The binder covered a surface of a RusA-like resolvase made up of a strand and loop near the amino terminus, one face of a helix, and an arginine-rich stretch near the carboxyl terminus. It was a 94-residue minibinder that met this surface with its first two helices and the loop between them.

Target sequence: MTEHKTTEHTLHLPHTTPPLHANQRHHWAVRAKLTRQLRDDTHILARAAKLPQGCSFATVTLHYLPTTRRRRDRHNLYPTVKACIDGLVDYGLVPDDSAVFVSAPEPVIHPANRSPRRSRLWLEIETKEVA

Starting binder sequence: DYDFKMLNIVIQYADNLLGGEGEPLDLSEEEYEENMAIFEIHLVLLGNYLEELKLKSVKRIRKYVKKEYKKFKFIKKILKTINEVIAKKEKEQQ

All structures and binding effects were computed, not measured, and may be mistaken. Each step made substitutions in the current lead, the best binder so far.

## Step 1: binder positions 17 and 25

Leucine 17 to glycine with leucine 25 to isoleucine was predicted to be strongly unfavorable. At the end of the first helix, Leu17 had rested against target Arg117, Arg118 and Ser119, whereas glycine only grazed the arginines. Ile25, in the loop, shifted from target Arg117 to Pro116. Both changes plausibly left the arginine-rich stretch less well covered.

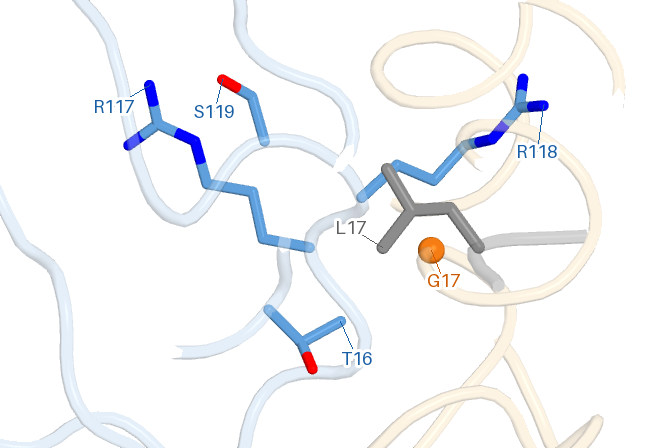
Leucine 17 to glycine, with the old side chain in gray, the new residue in orange, and target Thr16, Arg117, Arg118 and Ser119 in blue. Dashes in these pictures mark polar contacts in a single prediction; the description keeps to bonds found in a majority of the models.

## Step 2: binder positions 9 and 53

The variant with isoleucine 9 to leucine and leucine 53 to phenylalanine was modelled as associating far less readily than the current lead. Ile9 had spanned target Pro14, Asp41, Ile44 and Leu45, but leucine reached only Leu45. Position 53 made no lasting contact in either form, so a poorer fit of the differently branched residue at 9 seemed the likelier cause.

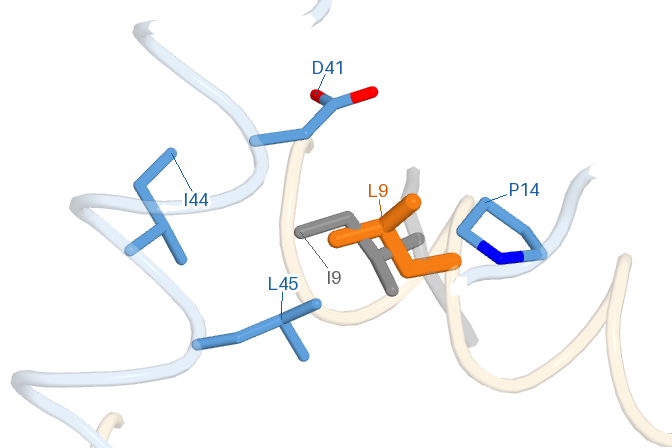
Isoleucine 9 to leucine beside target Pro14, Asp41, Ile44 and Leu45.

## Step 3: binder positions 51 and 52

For the binder carrying glutamate 51 to alanine and glutamate 52 to arginine, predicted association was heavily disfavored. Glu51 had only brushed target Lys50, but Glu52 had formed a salt bridge with target Arg47. Arginine lay against Arg47 instead, probably exchanging attraction for repulsion.

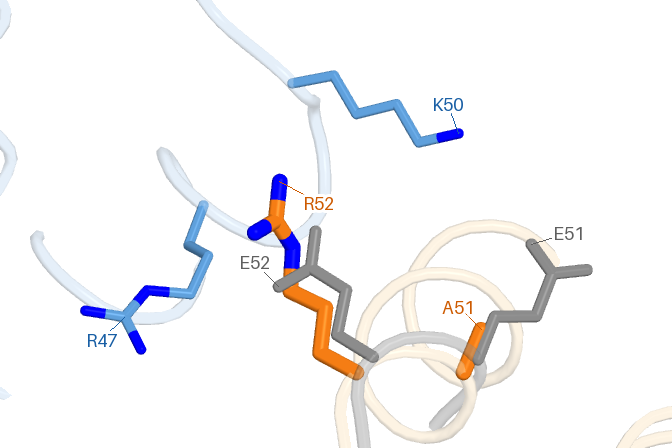
Glutamate 51 to alanine and glutamate 52 to arginine near target Arg47 and Lys50.

## Step 4: binder positions 6 and 17

The form with methionine 6 to leucine and leucine 17 to histidine was predicted to grip the target more tightly, and became the current lead. Leu6 kept contact with target Ile44 but not Leu45. Where Leu17 had offered only packing, His17 hydrogen-bonded to the backbone of target Pro14, Arg117 and Arg118 and lay against Thr16 and Ser119. A polar ring suits exposed loop backbone and may explain the gain, although the substitutions were not tested separately. Binder Lys5 also moved its salt bridge from target Asp40 to Asp41.

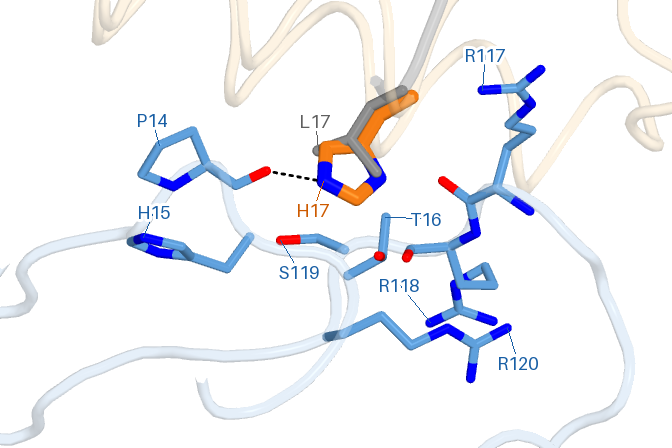
Leucine 17 to histidine among target Pro14, Thr16, Arg117, Arg118 and Ser119.

## Step 5: binder positions 13 and 61

Tyrosine 13 to phenylalanine with isoleucine 61 to valine was highly unfavorable in the prediction. Tyr13 had touched target Pro14 and Ser119, and without the hydroxyl only the Pro14 contact remained. Position 61, in the third helix, lay outside the interface, though shrinking it could have loosened the fold. The contacts did not clearly account for so large a loss.

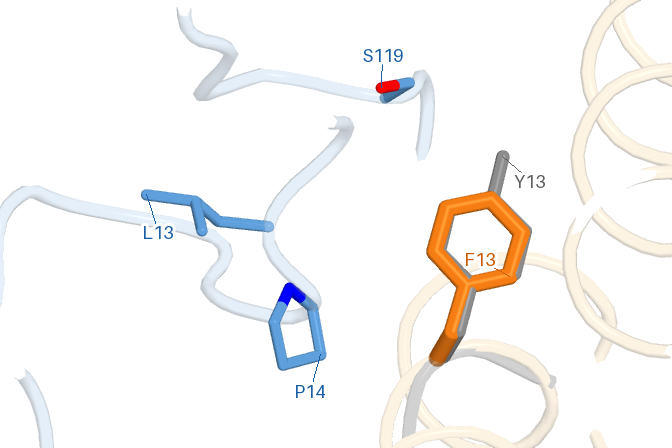
Tyrosine 13 to phenylalanine beside target Leu13, Pro14 and Ser119.

## Step 6: binder positions 2 and 52

With tyrosine 2 to leucine and glutamate 52 to aspartate, the binder was expected to associate less readily. Leucine scarcely reached target Ile44, against which the tyrosine ring had rested. Aspartate kept the charge but lost contact with target Arg47, presumably because it was one carbon shorter.

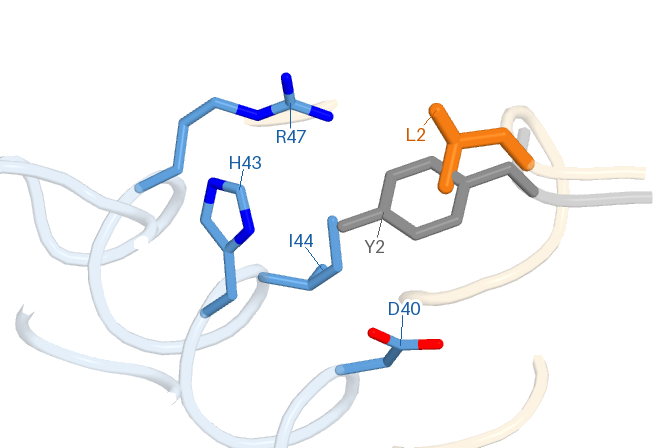
Tyrosine 2 to leucine near target Asp40, His43, Ile44 and Arg47.

## Step 7: binder positions 5 and 6

For the binder carrying lysine 5 to tyrosine and leucine 6 to methionine, modelled association fell far below that of the current lead. Met6 regained target Leu45. Tyr5 still lay against target Asp40 and Ile44 but gave up the salt bridge to Asp41. A bulky neutral ring may have suited this acidic patch less than a flexible cation.

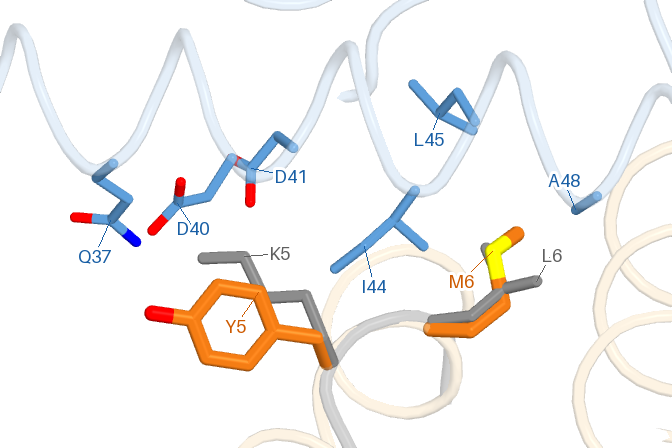
Lysine 5 to tyrosine and leucine 6 to methionine facing target Asp40, Asp41, Ile44 and Leu45.

## Step 8: binder positions 5 and 9

The form with lysine 5 to tyrosine and isoleucine 9 to histidine was predicted to grip far less tightly. It could not be placed reliably on the target, so its contacts were unknown. The old residues had together covered target Pro14, Asp40, Asp41, Ile44 and Leu45, and two rings may have been hard to accommodate there.

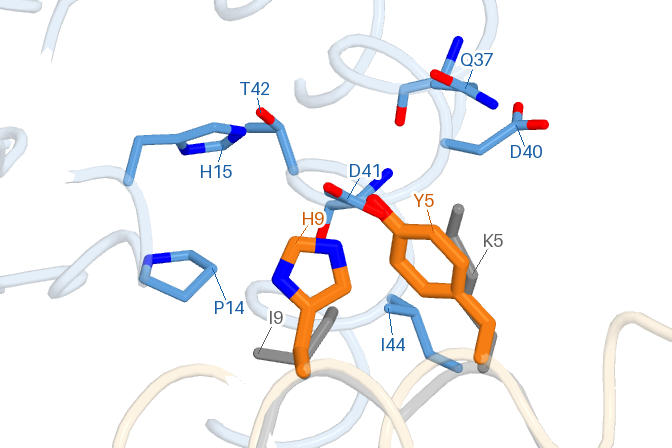
Lysine 5 to tyrosine and isoleucine 9 to histidine, overlaid on the current lead's pose near target Pro14, Asp40, Asp41 and Ile44.

## Step 9: binder positions 26 and 38

Aspartate 26 to asparagine with isoleucine 38 to valine had essentially no predicted effect, and the current lead was retained. Asp26 had been only marginally in contact with target Pro116, and asparagine had no steady partner. Val38 met target His12 as isoleucine had, suggesting that the extra carbon was dispensable.

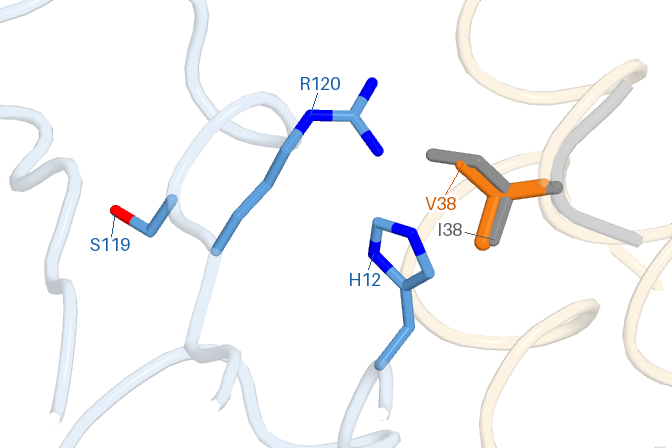
Isoleucine 38 to valine beside target His12, Ser119 and Arg120.

## Step 10: binder positions 16 and 49

The variant with asparagine 16 to histidine and tyrosine 49 to phenylalanine was computed to associate less readily. His16 preserved the hydrogen bond to the target's Pro14 backbone and the contact with Thr16, but its own backbone no longer bonded to target Arg117. Phe49 lay against target Ile44 as tyrosine had, while binder Lys5 left the target's aspartates. Position 16 may have accommodated the larger residue poorly.

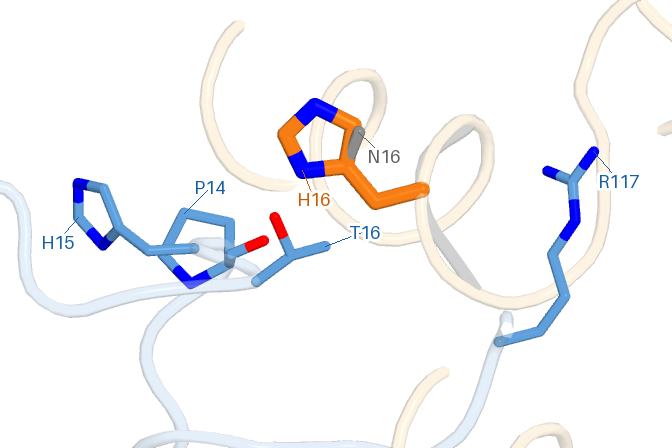
Asparagine 16 to histidine near target Pro14, His15, Thr16 and Arg117.

## Step 11: binder positions 49 and 52

For the binder carrying tyrosine 49 to histidine and glutamate 52 to glutamine, predicted association was on par with the current lead, which stayed in place. His49 kept a ring against target Ile44. Gln52 lost the salt bridge to target Arg47, but binder Tyr2 gained a hydrogen bond to that arginine, perhaps compensating. The bridge therefore appeared dispensable in this setting.

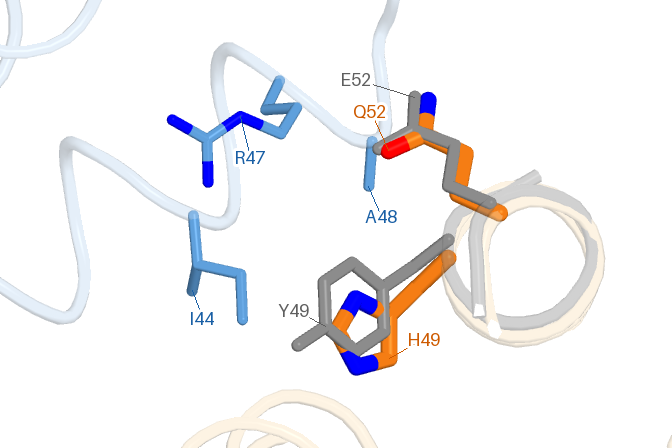
Tyrosine 49 to histidine and glutamate 52 to glutamine beside target Ile44, Arg47 and Ala48.

## Step 12: binder positions 2 and 25

The form with tyrosine 2 to phenylalanine and leucine 25 to isoleucine was modelled as gripping less tightly. The ring at position 2 moved from target Ile44 to Asp40, a poorer partner for a nonpolar group. Ile25 lost the contact with target Arg117, as in step 1. Either change could have been responsible.

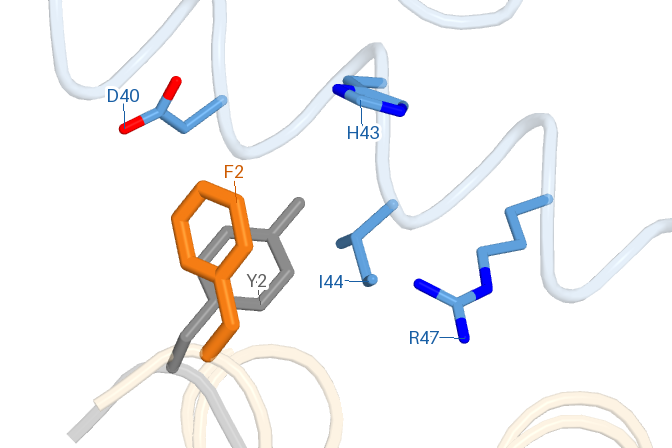
Tyrosine 2 to phenylalanine near target Asp40, His43, Ile44 and Arg47.

## Step 13: binder positions 12 and 27

Glutamine 12 to tyrosine with leucine 27 to glutamine was predicted to be unfavorable. Tyr12 kept the contact with target Pro14 and added His15, while Gln27 remained against target Arg117. Since no contact was lost, the interface offered no clear explanation.

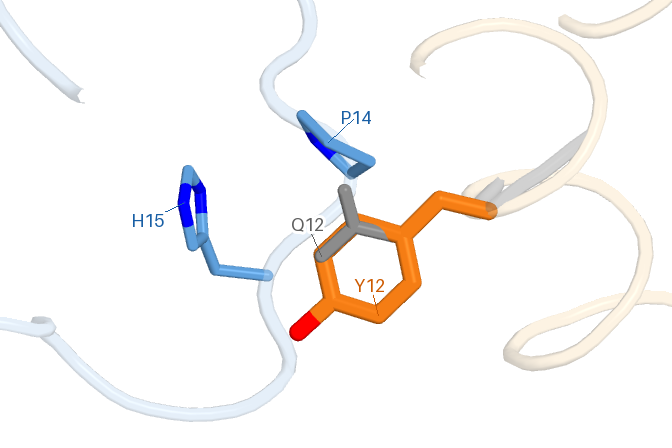
Glutamine 12 to tyrosine beside target Pro14 and His15.

## Step 14: binder positions 5 and 48

With lysine 5 to leucine and asparagine 48 to valine, the binder was expected to associate far less readily, and no dependable binding pose emerged. Lys5 had paired with target Asp41, while Asn48 had hydrogen-bonded to the backbone of target Ala48 and touched Lys50. Neither nonpolar side chain could supply such bonds, which may have weakened both helices' hold.

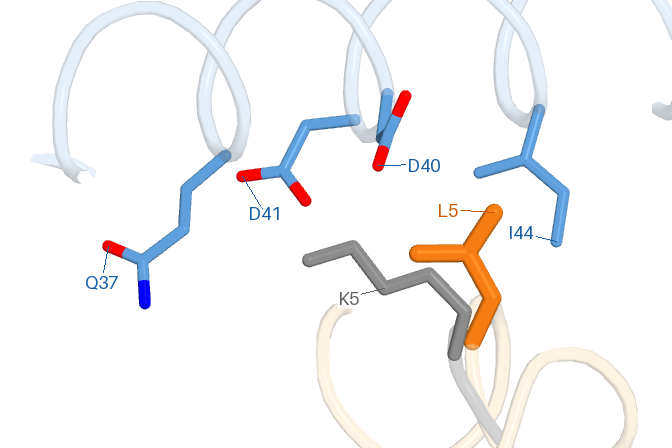
Lysine 5 to leucine, overlaid on the current lead's pose near target Gln37, Asp40, Asp41 and Ile44.

## Step 15: binder positions 42 and 49

For the binder carrying histidine 42 to phenylalanine and tyrosine 49 to phenylalanine, predicted association was favored, and it became the current lead. His42 had touched target His12 and bonded to its backbone. Phe42 gave up that bond but spread across target His12, Leu13 and Leu45, a largely nonpolar patch between strand and helix. Phe49 simply stayed against target Ile44 and had also appeared in the unfavorable step 10, so Phe42 was the likelier contributor, though never tested alone.

Elsewhere, binder Leu6 gained target Ala48, and binder His17 bonded to the target's Ser119 backbone. Binder Lys5 lost its salt bridge, which evidently was not essential.

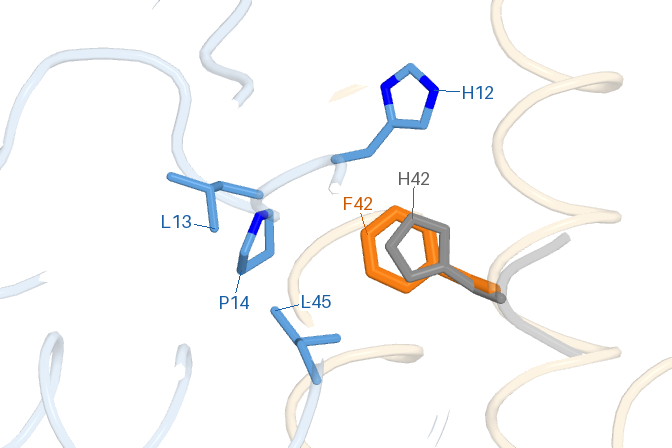
Histidine 42 to phenylalanine among target His12, Leu13, Pro14 and Leu45.

## Step 16: binder positions 42 and 45

The form with phenylalanine 42 to leucine and leucine 45 to isoleucine was predicted to grip much less tightly, and its position on the target was uncertain. The substitutions removed the ring covering the nonpolar patch and reshaped the side chain that had rested on target Ala48 and Ala49. Both new residues were hydrophobic, suggesting that shape also mattered.

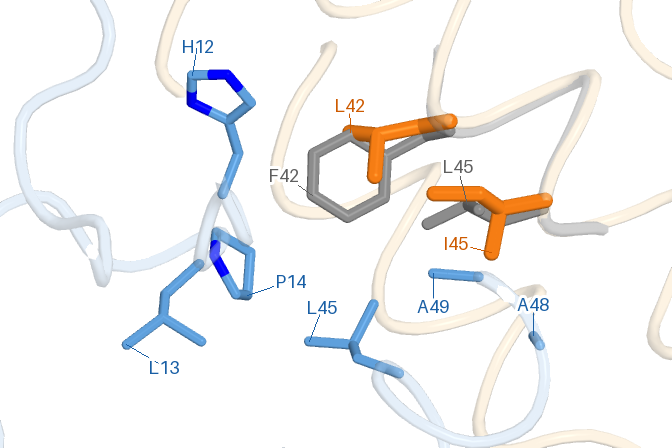
Phenylalanine 42 to leucine and leucine 45 to isoleucine near target His12, Leu13, Leu45, Ala48 and Ala49.

## Step 17: binder positions 34 and 52

Glutamate 34 to proline with glutamate 52 to alanine was computed to be strongly unfavorable. Salt bridges to target Arg120 and Arg47, respectively, disappeared, as did the hydrogen bond from binder Asn35 to target Arg120. Given the tolerance seen in step 11, the loss at Arg120 or distortion of the second helix by proline may have mattered more.

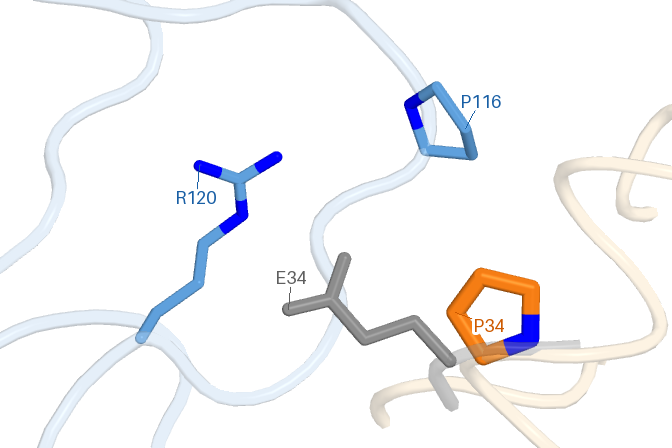
Glutamate 34 to proline near target Pro116 and Arg120.

## Step 18: binder positions 16 and 48

The variant with asparagine 16 to proline and asparagine 48 to lysine was modelled as associating far less readily. Pro16 still touched target Thr16 but lost hydrogen bonds to Pro14 and Arg118. Lys48 no longer bonded to the target's Ala48 backbone and brought a positive charge near its Lys50. The bonds to target Arg120 also vanished, perhaps because proline disturbed the first helix.

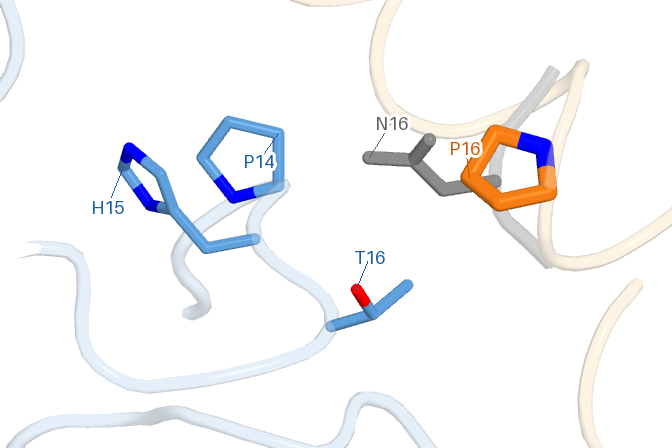
Asparagine 16 to proline beside target Pro14, His15 and Thr16.

## Step 19: binder positions 9 and 25

For the binder carrying isoleucine 9 to tyrosine and leucine 25 to glutamine, predicted association was strongly disfavored. Tyr9 kept isoleucine's partners, added target Ile44 and hydrogen-bonded to Asp41. However, Gln25 lost leucine's contact with target Arg118, binder Leu6 left target Ile44, and binder Glu34 lost its salt bridge. The larger ring may have gained contacts at the expense of the surrounding fit.

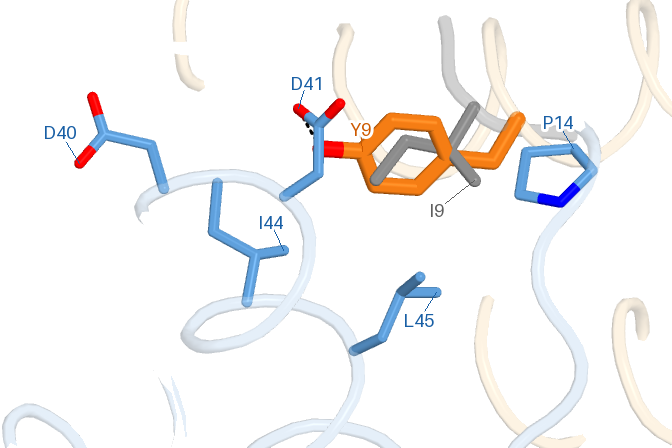
Isoleucine 9 to tyrosine among target Pro14, Asp40, Asp41, Ile44 and Leu45.

## The final design and the target's preferences

The best design was that of step 15. It combined methionine 6 to leucine, leucine 17 to histidine, histidine 42 to phenylalanine and tyrosine 49 to phenylalanine. Its interface was modelled with confidence, and its predicted binding was far better than that of the starting binder.

Final binder sequence: DYDFKLLNIVIQYADNHLGGEGEPLDLSEEEYEENMAIFEIFLVLLGNFLEELKLKSVKRIRKYVKKEYKKFKFIKKILKTINEVIAKKEKEQQ

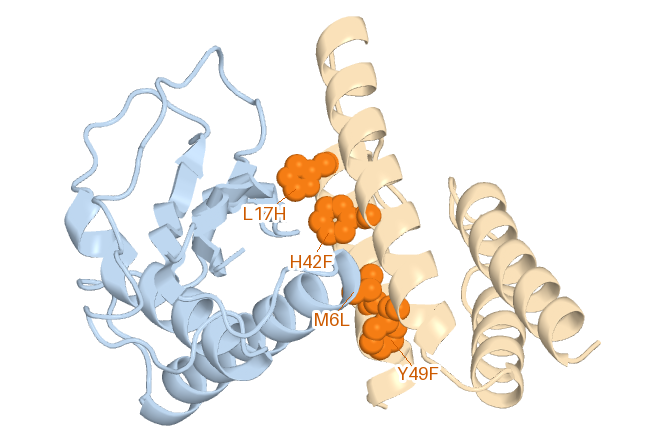
The final complex, with the target in pale blue, the binder in pale orange and the substituted side chains as orange spheres.

Because substitutions came in pairs, preferences at single positions remained inferences. The predictions favored a closely fitted nonpolar center: binder Ile9 against target Pro14 and Leu45, binder Phe42 across target His12, Leu13 and Leu45, and binder Leu45 on target Ala48 and Ala49. Binder Tyr2, Leu6 and a ring at position 49 surrounded target Ile44.

Around this center, the predictions favored side chains able to hydrogen-bond to the target's backbone, namely binder Asn16, His17 and Asn48. The target's arginines were met by binder Glu31, Glu34, Asn35 and Glu52, although glutamine was tolerated at 52 alongside histidine at 49. Binder Lys5, Tyr13 and Leu25 appeared best retained, while position 38 accepted valine.

The predictions argued against glycine at binder position 17, proline in either contacting helix, positive charge at 48 or 52, and rings at 5 or 9. Even exchanges between leucine and isoleucine at 9, 25 and 45 occurred only in poorer variants, suggesting that this surface required the appropriate shape as well as the appropriate chemistry.